The starting design is a helical minibinder of 94 residues, modelled against a glutaredoxin domain-containing protein from a Thermoprotei archaeon.

Target sequence: MVKNPEVYLFVEKNNNECLKAEELLRSLNIPFILIDVDKNGVRGWMLKDFGTMEVPLLATQNAVVIGLKNIENFVKNNIIKPL

Starting design: SGLSPAERREQRIRRNQRVIRIDAAYRLADSLDADALSLVGDAAGRYIADPGRSREEAFREIEPVLKASLSPGEARRAAEEMAERADKLIREMQ

The predicted pose of the binder on its target:
Amino acid sequence: MVKNPEVYLFVEKNNNECLKAEELLRSLNIPFILIDVDKNGVRGWMLKDFGTMEVPLLATQNAVVIGLKNIENFVKNNIIKPL
Amino acid sequence: SGLSPAERREQRIRRNQRVIRIDAAYRLADSLDADALSLVGDAAGRYIADPGRSREEAFREIEPVLKASLSPGEARRAAEEMAERADKLIREMQ
Repeated sequence: MVKNPEVYLFVEKNNNECLKAEELLRSLNIPFILIDVDKNGVRGWMLKDFGTMEVPLLATQNAVVIGLKNIENFVKNNIIKPL
Repeated sequence: SGLSPAERREQRIRRNQRVIRIDAAYRLADSLDADALSLVGDAAGRYIADPGRSREEAFREIEPVLKASLSPGEARRAAEEMAERADKLIREMQ
């Protein structure tokens, strides 16, 4: 039974900051679900639901974190906390 | 904490609503446009907030949205998976 909050990372292809965000999460052994924003309606949905289409974007049940620098700060201070 | 039991329940509901909306978008991104993804997520979120409603009624409204892009069998299966996912989140609140 998984008790950890789910982590979603919204990315686009050929985007260096998205690659760095992905590598950061993998290096810290943070499990996440990768969402390709170039799929069908994802960008439009992000604009409706998050108010932004910017990537990389990290979403959890508690937070929506926009941009590589903010994601780096967030994972240092919040997601690394115990499962 | 500083939150009452009722306030903690409301916080968990809002958190689960966020999860189910993203989960719906993730699962159906290959098939649905943004408006359809929002409608599906909205229905699932409403069900999480008030599970005393009939599960059937809560998800009935998304079936036509799903059928616009999926076969009837695929639409039914997608609706059932969303409902099961929502039920799991609701059970975990308790």

All structures and binding changes described here are computational predictions, not measurements.

Binder helix 1 sets I22 among the target's aromatic Y8, F10, W45 and F50, while R15, R18 and V19 meet target Q61. The following loop runs past target K39 and N40, helix 2 rests on the target helix bearing W45 and K48, and helix 4 reaches target E6. All edits are to the binder, and each variant is compared with the current lead, initially this design.

## Variant 1: I22L+A25F+G41R+P64R

I22 sits in the target's aromatic patch and A25 against target W45, while binder G41 and P64 make no steady contact. The variant scores far below the lead. It has no reliable pose on the target. Disturbed aromatic packing is plausible, but the four edits cannot be separated.

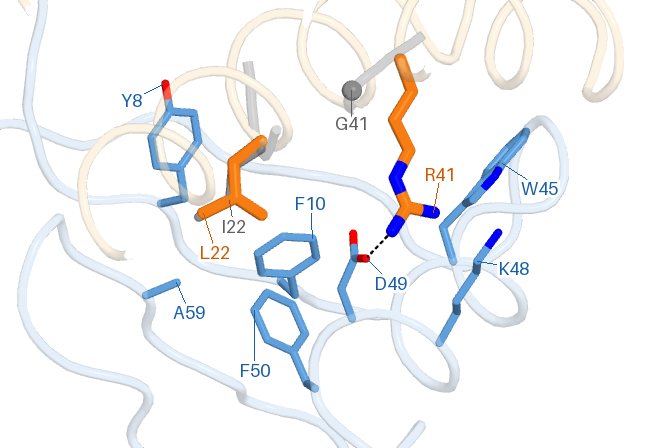
I22L and G41R near target Y8, F10, W45 and F50, with old side chains gray, new ones orange and target residues blue. Only one of the repeated predictions is pictured each time, with dashes for its possible hydrogen bonds; the text counts only contacts that most of the models share.

## Variant 2: A29N+A34W

A29, in the loop, touches target K39, and A34, in helix 2, lies against target G44, W45 and K48. The pair is predicted to be very harmful, and the binder's placement becomes uncertain. Alanine facing glycine lets helices approach closely, so tryptophan may not fit, though A29N could also contribute.

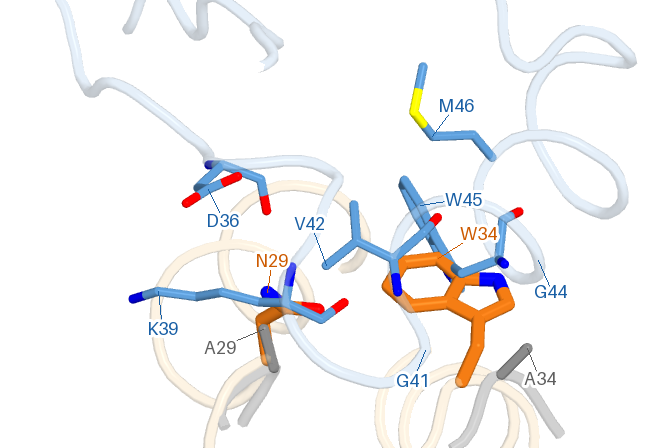
A34W and A29N overlaid on the earlier design's pose, near target K39, G44 and W45.

## Variant 3: V19L

V19, in helix 1, rests against target Q61. The edit is predicted to be harmless but brings no gain, so it is not kept. Leucine holds the same contact, and binder R21 gains a salt bridge to target D49. There appears to be room for a longer side chain.

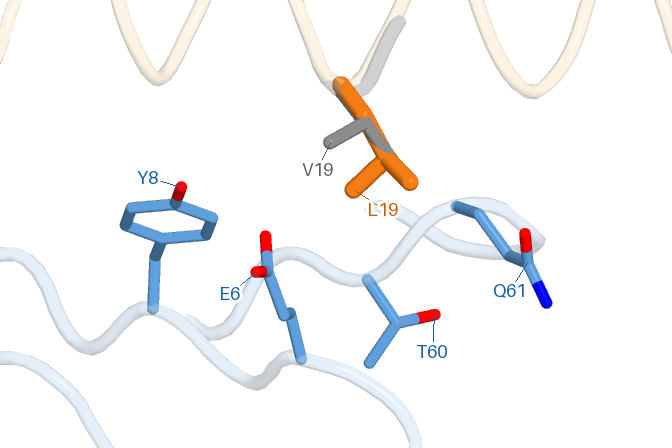
V19L beside target E6, Y8, T60 and Q61.

## Variant 4: D33R

The loop residue D33 only grazes target N40 and G41. With arginine here, the design scores far below the lead and finds no dependable pose. Such faint contacts do not explain the loss. Aspartate may stabilize the start of helix 2, or a positive charge may be unwelcome near the target's lysines.

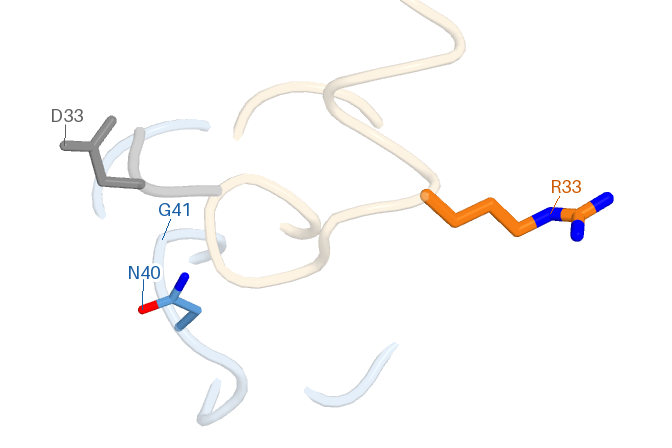
D33R overlaid on the earlier design's pose, beside target N40 and G41.

## Variant 5: R18D

R18, in helix 1, lies against target Q61. The swap is predicted to be severely harmful, leaving the complex poorly defined. Aspartate is shorter, oppositely charged and less suited to a helix, and any of these differences could matter.

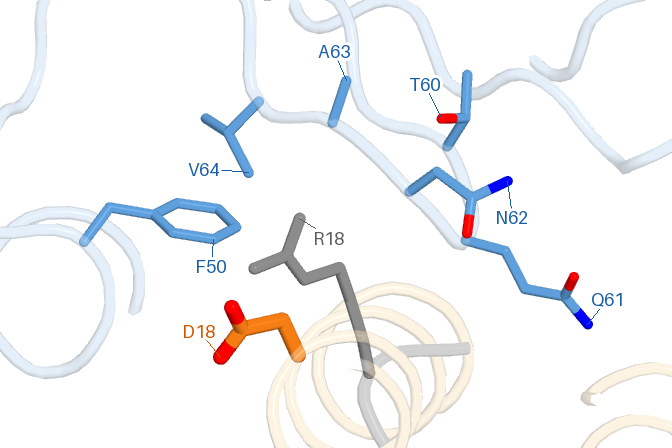
R18D near target F50, Q61 and N62.

## Variant 6: A34H

A34, which faces target G44, W45 and K48, now changes alone. The variant scores below the lead. Histidine still meets G44 and W45, and touches target G41 in place of K48. Crowding between the helices is a likely cause and would also fit the variant containing A34W.

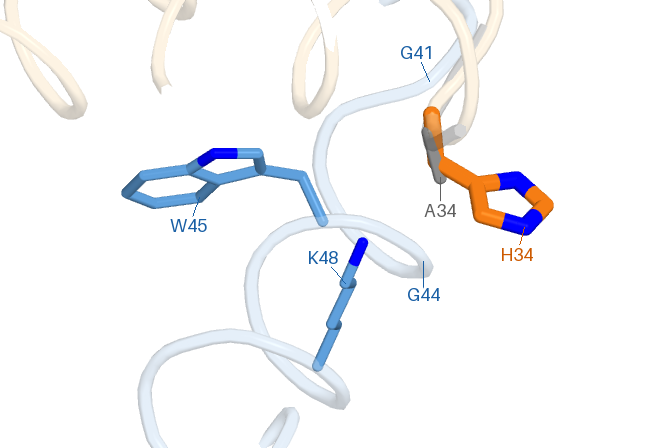
A34H against target G41, G44, W45 and K48.

## Variant 7: N16T+R18L+I22Y+A25Y

Along helix 1, N16 brushes target Q61, R18 leans on it, and I22 and A25 meet the aromatic patch. Together the edits are predicted to be very harmful. No trustworthy pose emerges. Two tyrosines may overfill the patch, but losing R18 is another candidate.

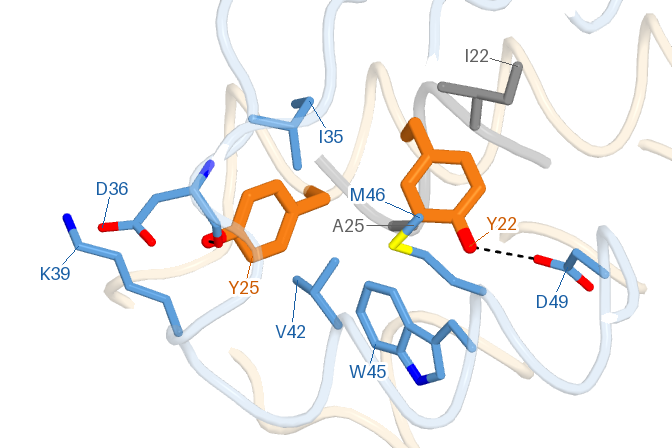
I22Y and A25Y near target I35, V42, W45 and D49.

## Variant 8: Y26I+A29V+D30E+L32F

Y26 covers target I33 and I35. A29 and D30 touch target K39, D30 with a salt bridge, and the backbone of L32 hydrogen-bonds to target N40. This variant scores far below the lead and cannot be placed reliably. Changing so many neighbors may distort the loop and the helix end before it.

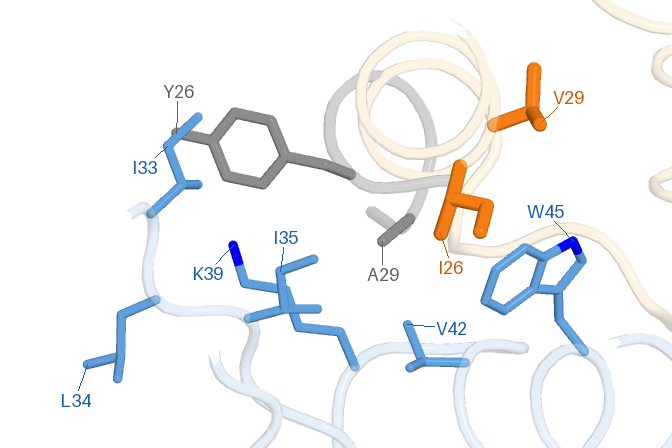
Y26I and A29V overlaid on the earlier design's pose, near target I33, I35 and K39.

## Variant 9: A25V

A25 offers only a methyl side chain to target W45. The edit is predicted to be helpful, and this variant becomes the current lead. Valine reaches target V42 as well as W45, probably filling a small hydrophobic gap. Nearby, binder D23 gains a hydrogen bond to target Y8, while I22 loses touch with W45.

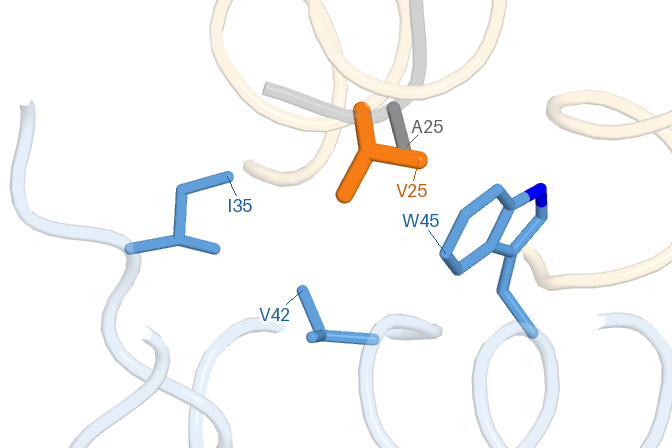
A25V beside target I35, V42 and W45.

## Variant 10: L32G

L32 hydrogen-bonds to target N40 through its backbone. The glycine variant scores below the lead. The bond disappears, leaving only glancing contact with target N40 and G41. Glycine's flexibility probably loosens the loop, which suggests that a side chain can matter even when the backbone makes the contact.

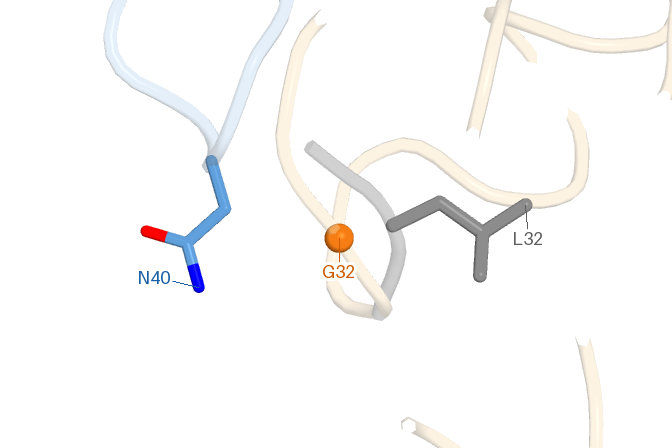
L32G next to target N40.

## Variant 11: I22R+S38A+A83L+R85D

I22 contacts target Y8, F10 and F50, and R85 pairs with target E6. S38 skims target W45, K48 and D49, while A83 has no steady partner. The set is predicted to be highly harmful, with no convincing pose. Burying a charge among aromatics and facing E6 with another acid are both plausible costs.

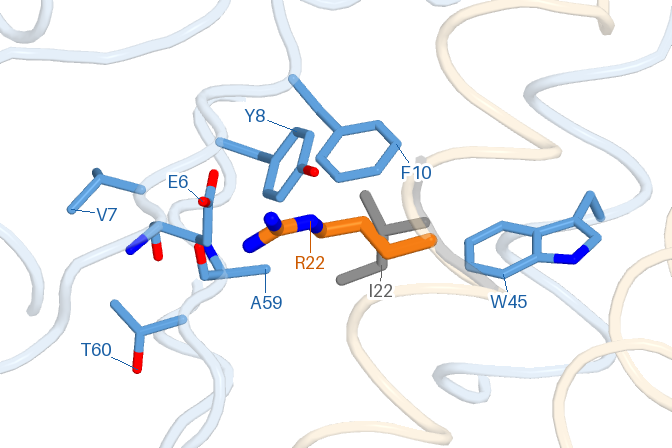
I22R overlaid on the earlier design's pose, near target Y8, F10 and W45.

## Variant 12: R15Q+E92R

R15 touches target Q61 and N62, hydrogen-bonding to the latter, and E92 in helix 4 has no steady contact. The variant scores above the lead, so both edits carry forward. Q15 keeps the Q61 contact and the hydrogen bond, and R92 forms a salt bridge with target E6. Better charge pairing is a likely reason, although neither edit is tested alone.

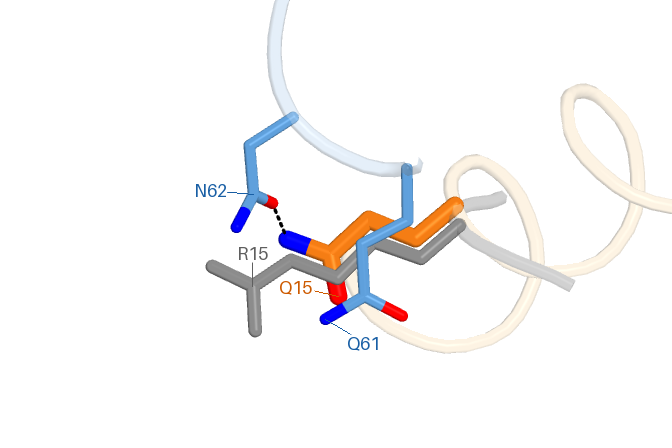
R15Q beside target Q61 and N62.

## Variant 13: Q15A+R21K+I22L+V25F

Q15 hydrogen-bonds to target N62, and R21 lightly touches target W45 and D49. I22 occupies the aromatic patch, and V25 meets target V42 and W45. The result scores far below the lead, with its pose unresolved. Like variant 1, it combines leucine at 22 with phenylalanine at 25, which hints at a poor fit without proving it.

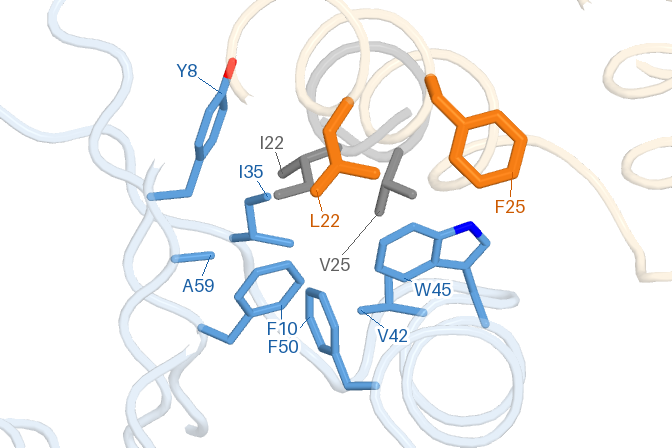
I22L and V25F overlaid on the earlier design's pose, near target Y8, F10, V42 and W45.

## Variant 14: D23L

D23, in helix 1, hydrogen-bonds to target Y8. The variant scores about level with the lead, which stays unchanged. Leucine lies against Y8 instead, and binder R85 loses its salt bridge to target E6. Nonpolar packing may offset the lost polar contacts.

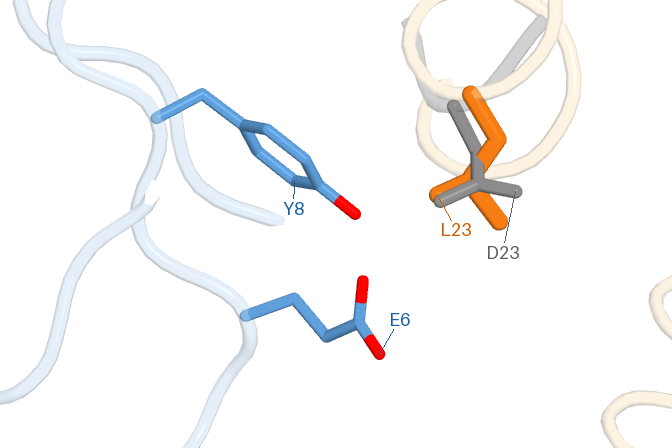
D23L near target E6 and Y8.

## Variant 15: V19L+D23E+S31P+E63Y

V19 touches target Q61, D23 bonds to target Y8, S31 grazes target N40, and E63 in helix 3 has no steady contact. The combination is predicted to be helpful, and all four edits enter the current lead.

The edited positions keep their contacts, but others shift. Binder R21 pairs with target D49, Y26 reaches target Y8, and D30 trades its salt bridge with target K39 for a backbone-to-backbone hydrogen bond with N40. Proline may stiffen the loop usefully, but no single edit can be credited, and V19L alone earlier brought the R21 bridge without a gain.

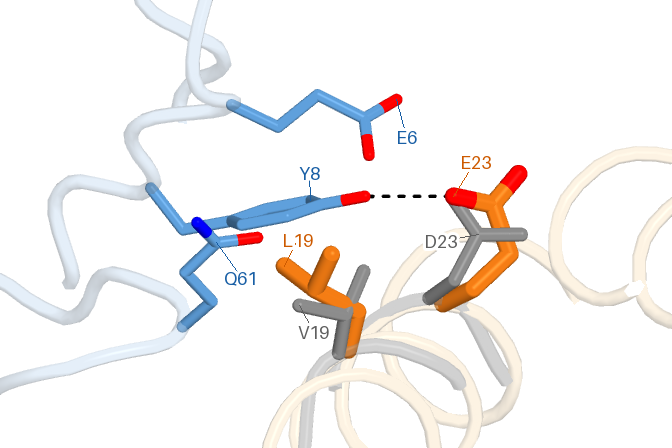
V19L and D23E near target E6, Y8 and Q61.

## Variant 16: R21L+D33S

R21 now forms a salt bridge with target D49, while D33 still just brushes target N40 and G41. Replacing both is predicted to be very harmful, and no clear pose remains. Removing the bridge may contribute, but variant 4 suggests that losing D33 could matter in itself.

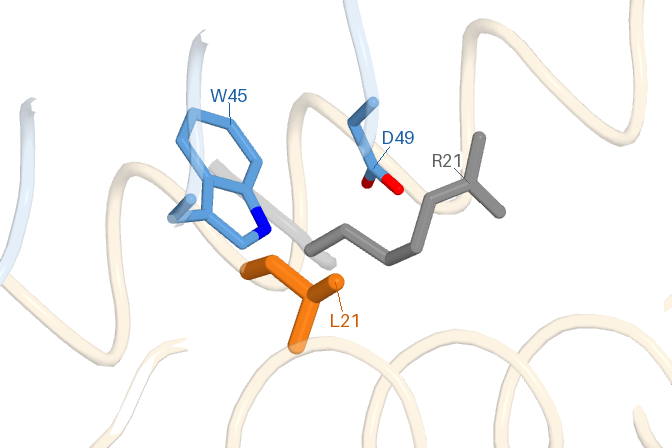
R21L beside target W45 and D49.

## Variant 17: D30N

D30 rests against target K39 and N40, with its backbone bonded to that of N40. The edit is predicted to be harmless, without improving on the lead, and is not kept. Asparagine preserves these contacts, and binder P31 adds a backbone hydrogen bond to N40. The charge at position 30 seems dispensable in this setting.

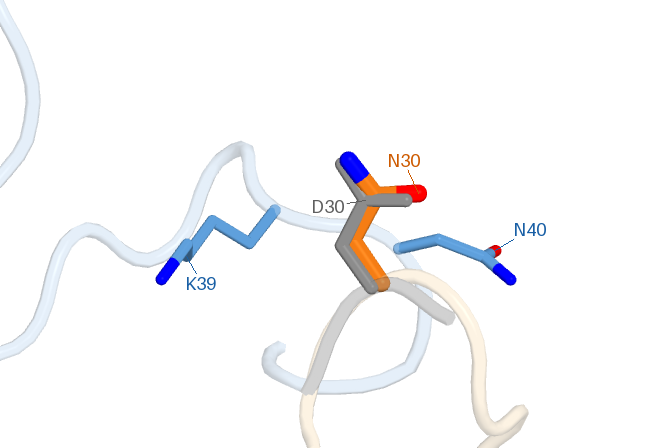
D30N beside target K39 and N40.

## The final design and what the target wants

The best design is variant 15, carrying R15Q+V19L+D23E+A25V+S31P+E63Y+E92R. It scores far above the start, and its interface is predicted with confidence.

Final sequence: SGLSPAERREQRIRQNQRLIRIEAVYRLADPLDADALSLVGDAAGRYIADPGRSREEAFREIYPVLKASLSPGEARRAAEEMAERADKLIRRMQ

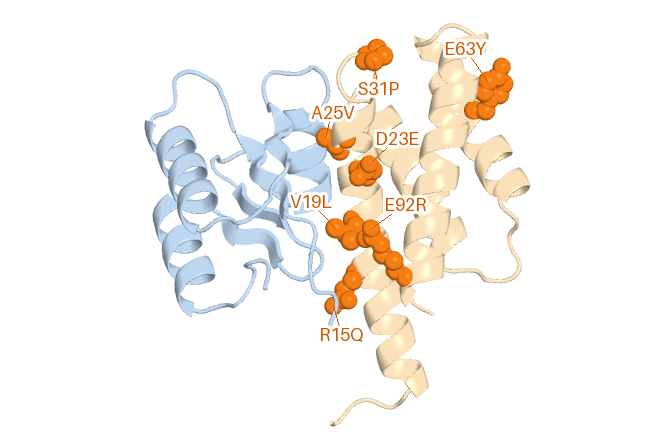
The final complex, with the target pale blue, the binder pale orange and side chains that differ from the start as orange spheres.

The predictions favor a hydrophobic center of moderately sized side chains: binder I22 on target Y8, F10 and F50, and V25 on target V42 and W45. Beside them, Y26 covers target Y8, I33 and I35. In helix 2, a small A34 and a nonpolar L37 lie against target G41 and W45.

Around that center, they favor complementary charges, with binder R21 opposite target D49, D35 opposite K48, and R85 and R92 opposite E6. Binder Q15 and E23 hydrogen-bond to target N62 and Y8 respectively, while R18 and L19 rest on target Q61. Binder positions 19, 23 and 30 tolerate some variation.

The predictions disfavor bulk at binder position 34, glycine at 32, and charge reversal at 18 or 33. Replacing I22 or putting an aromatic ring at 25 also looks risky, though that evidence comes only from combined edits.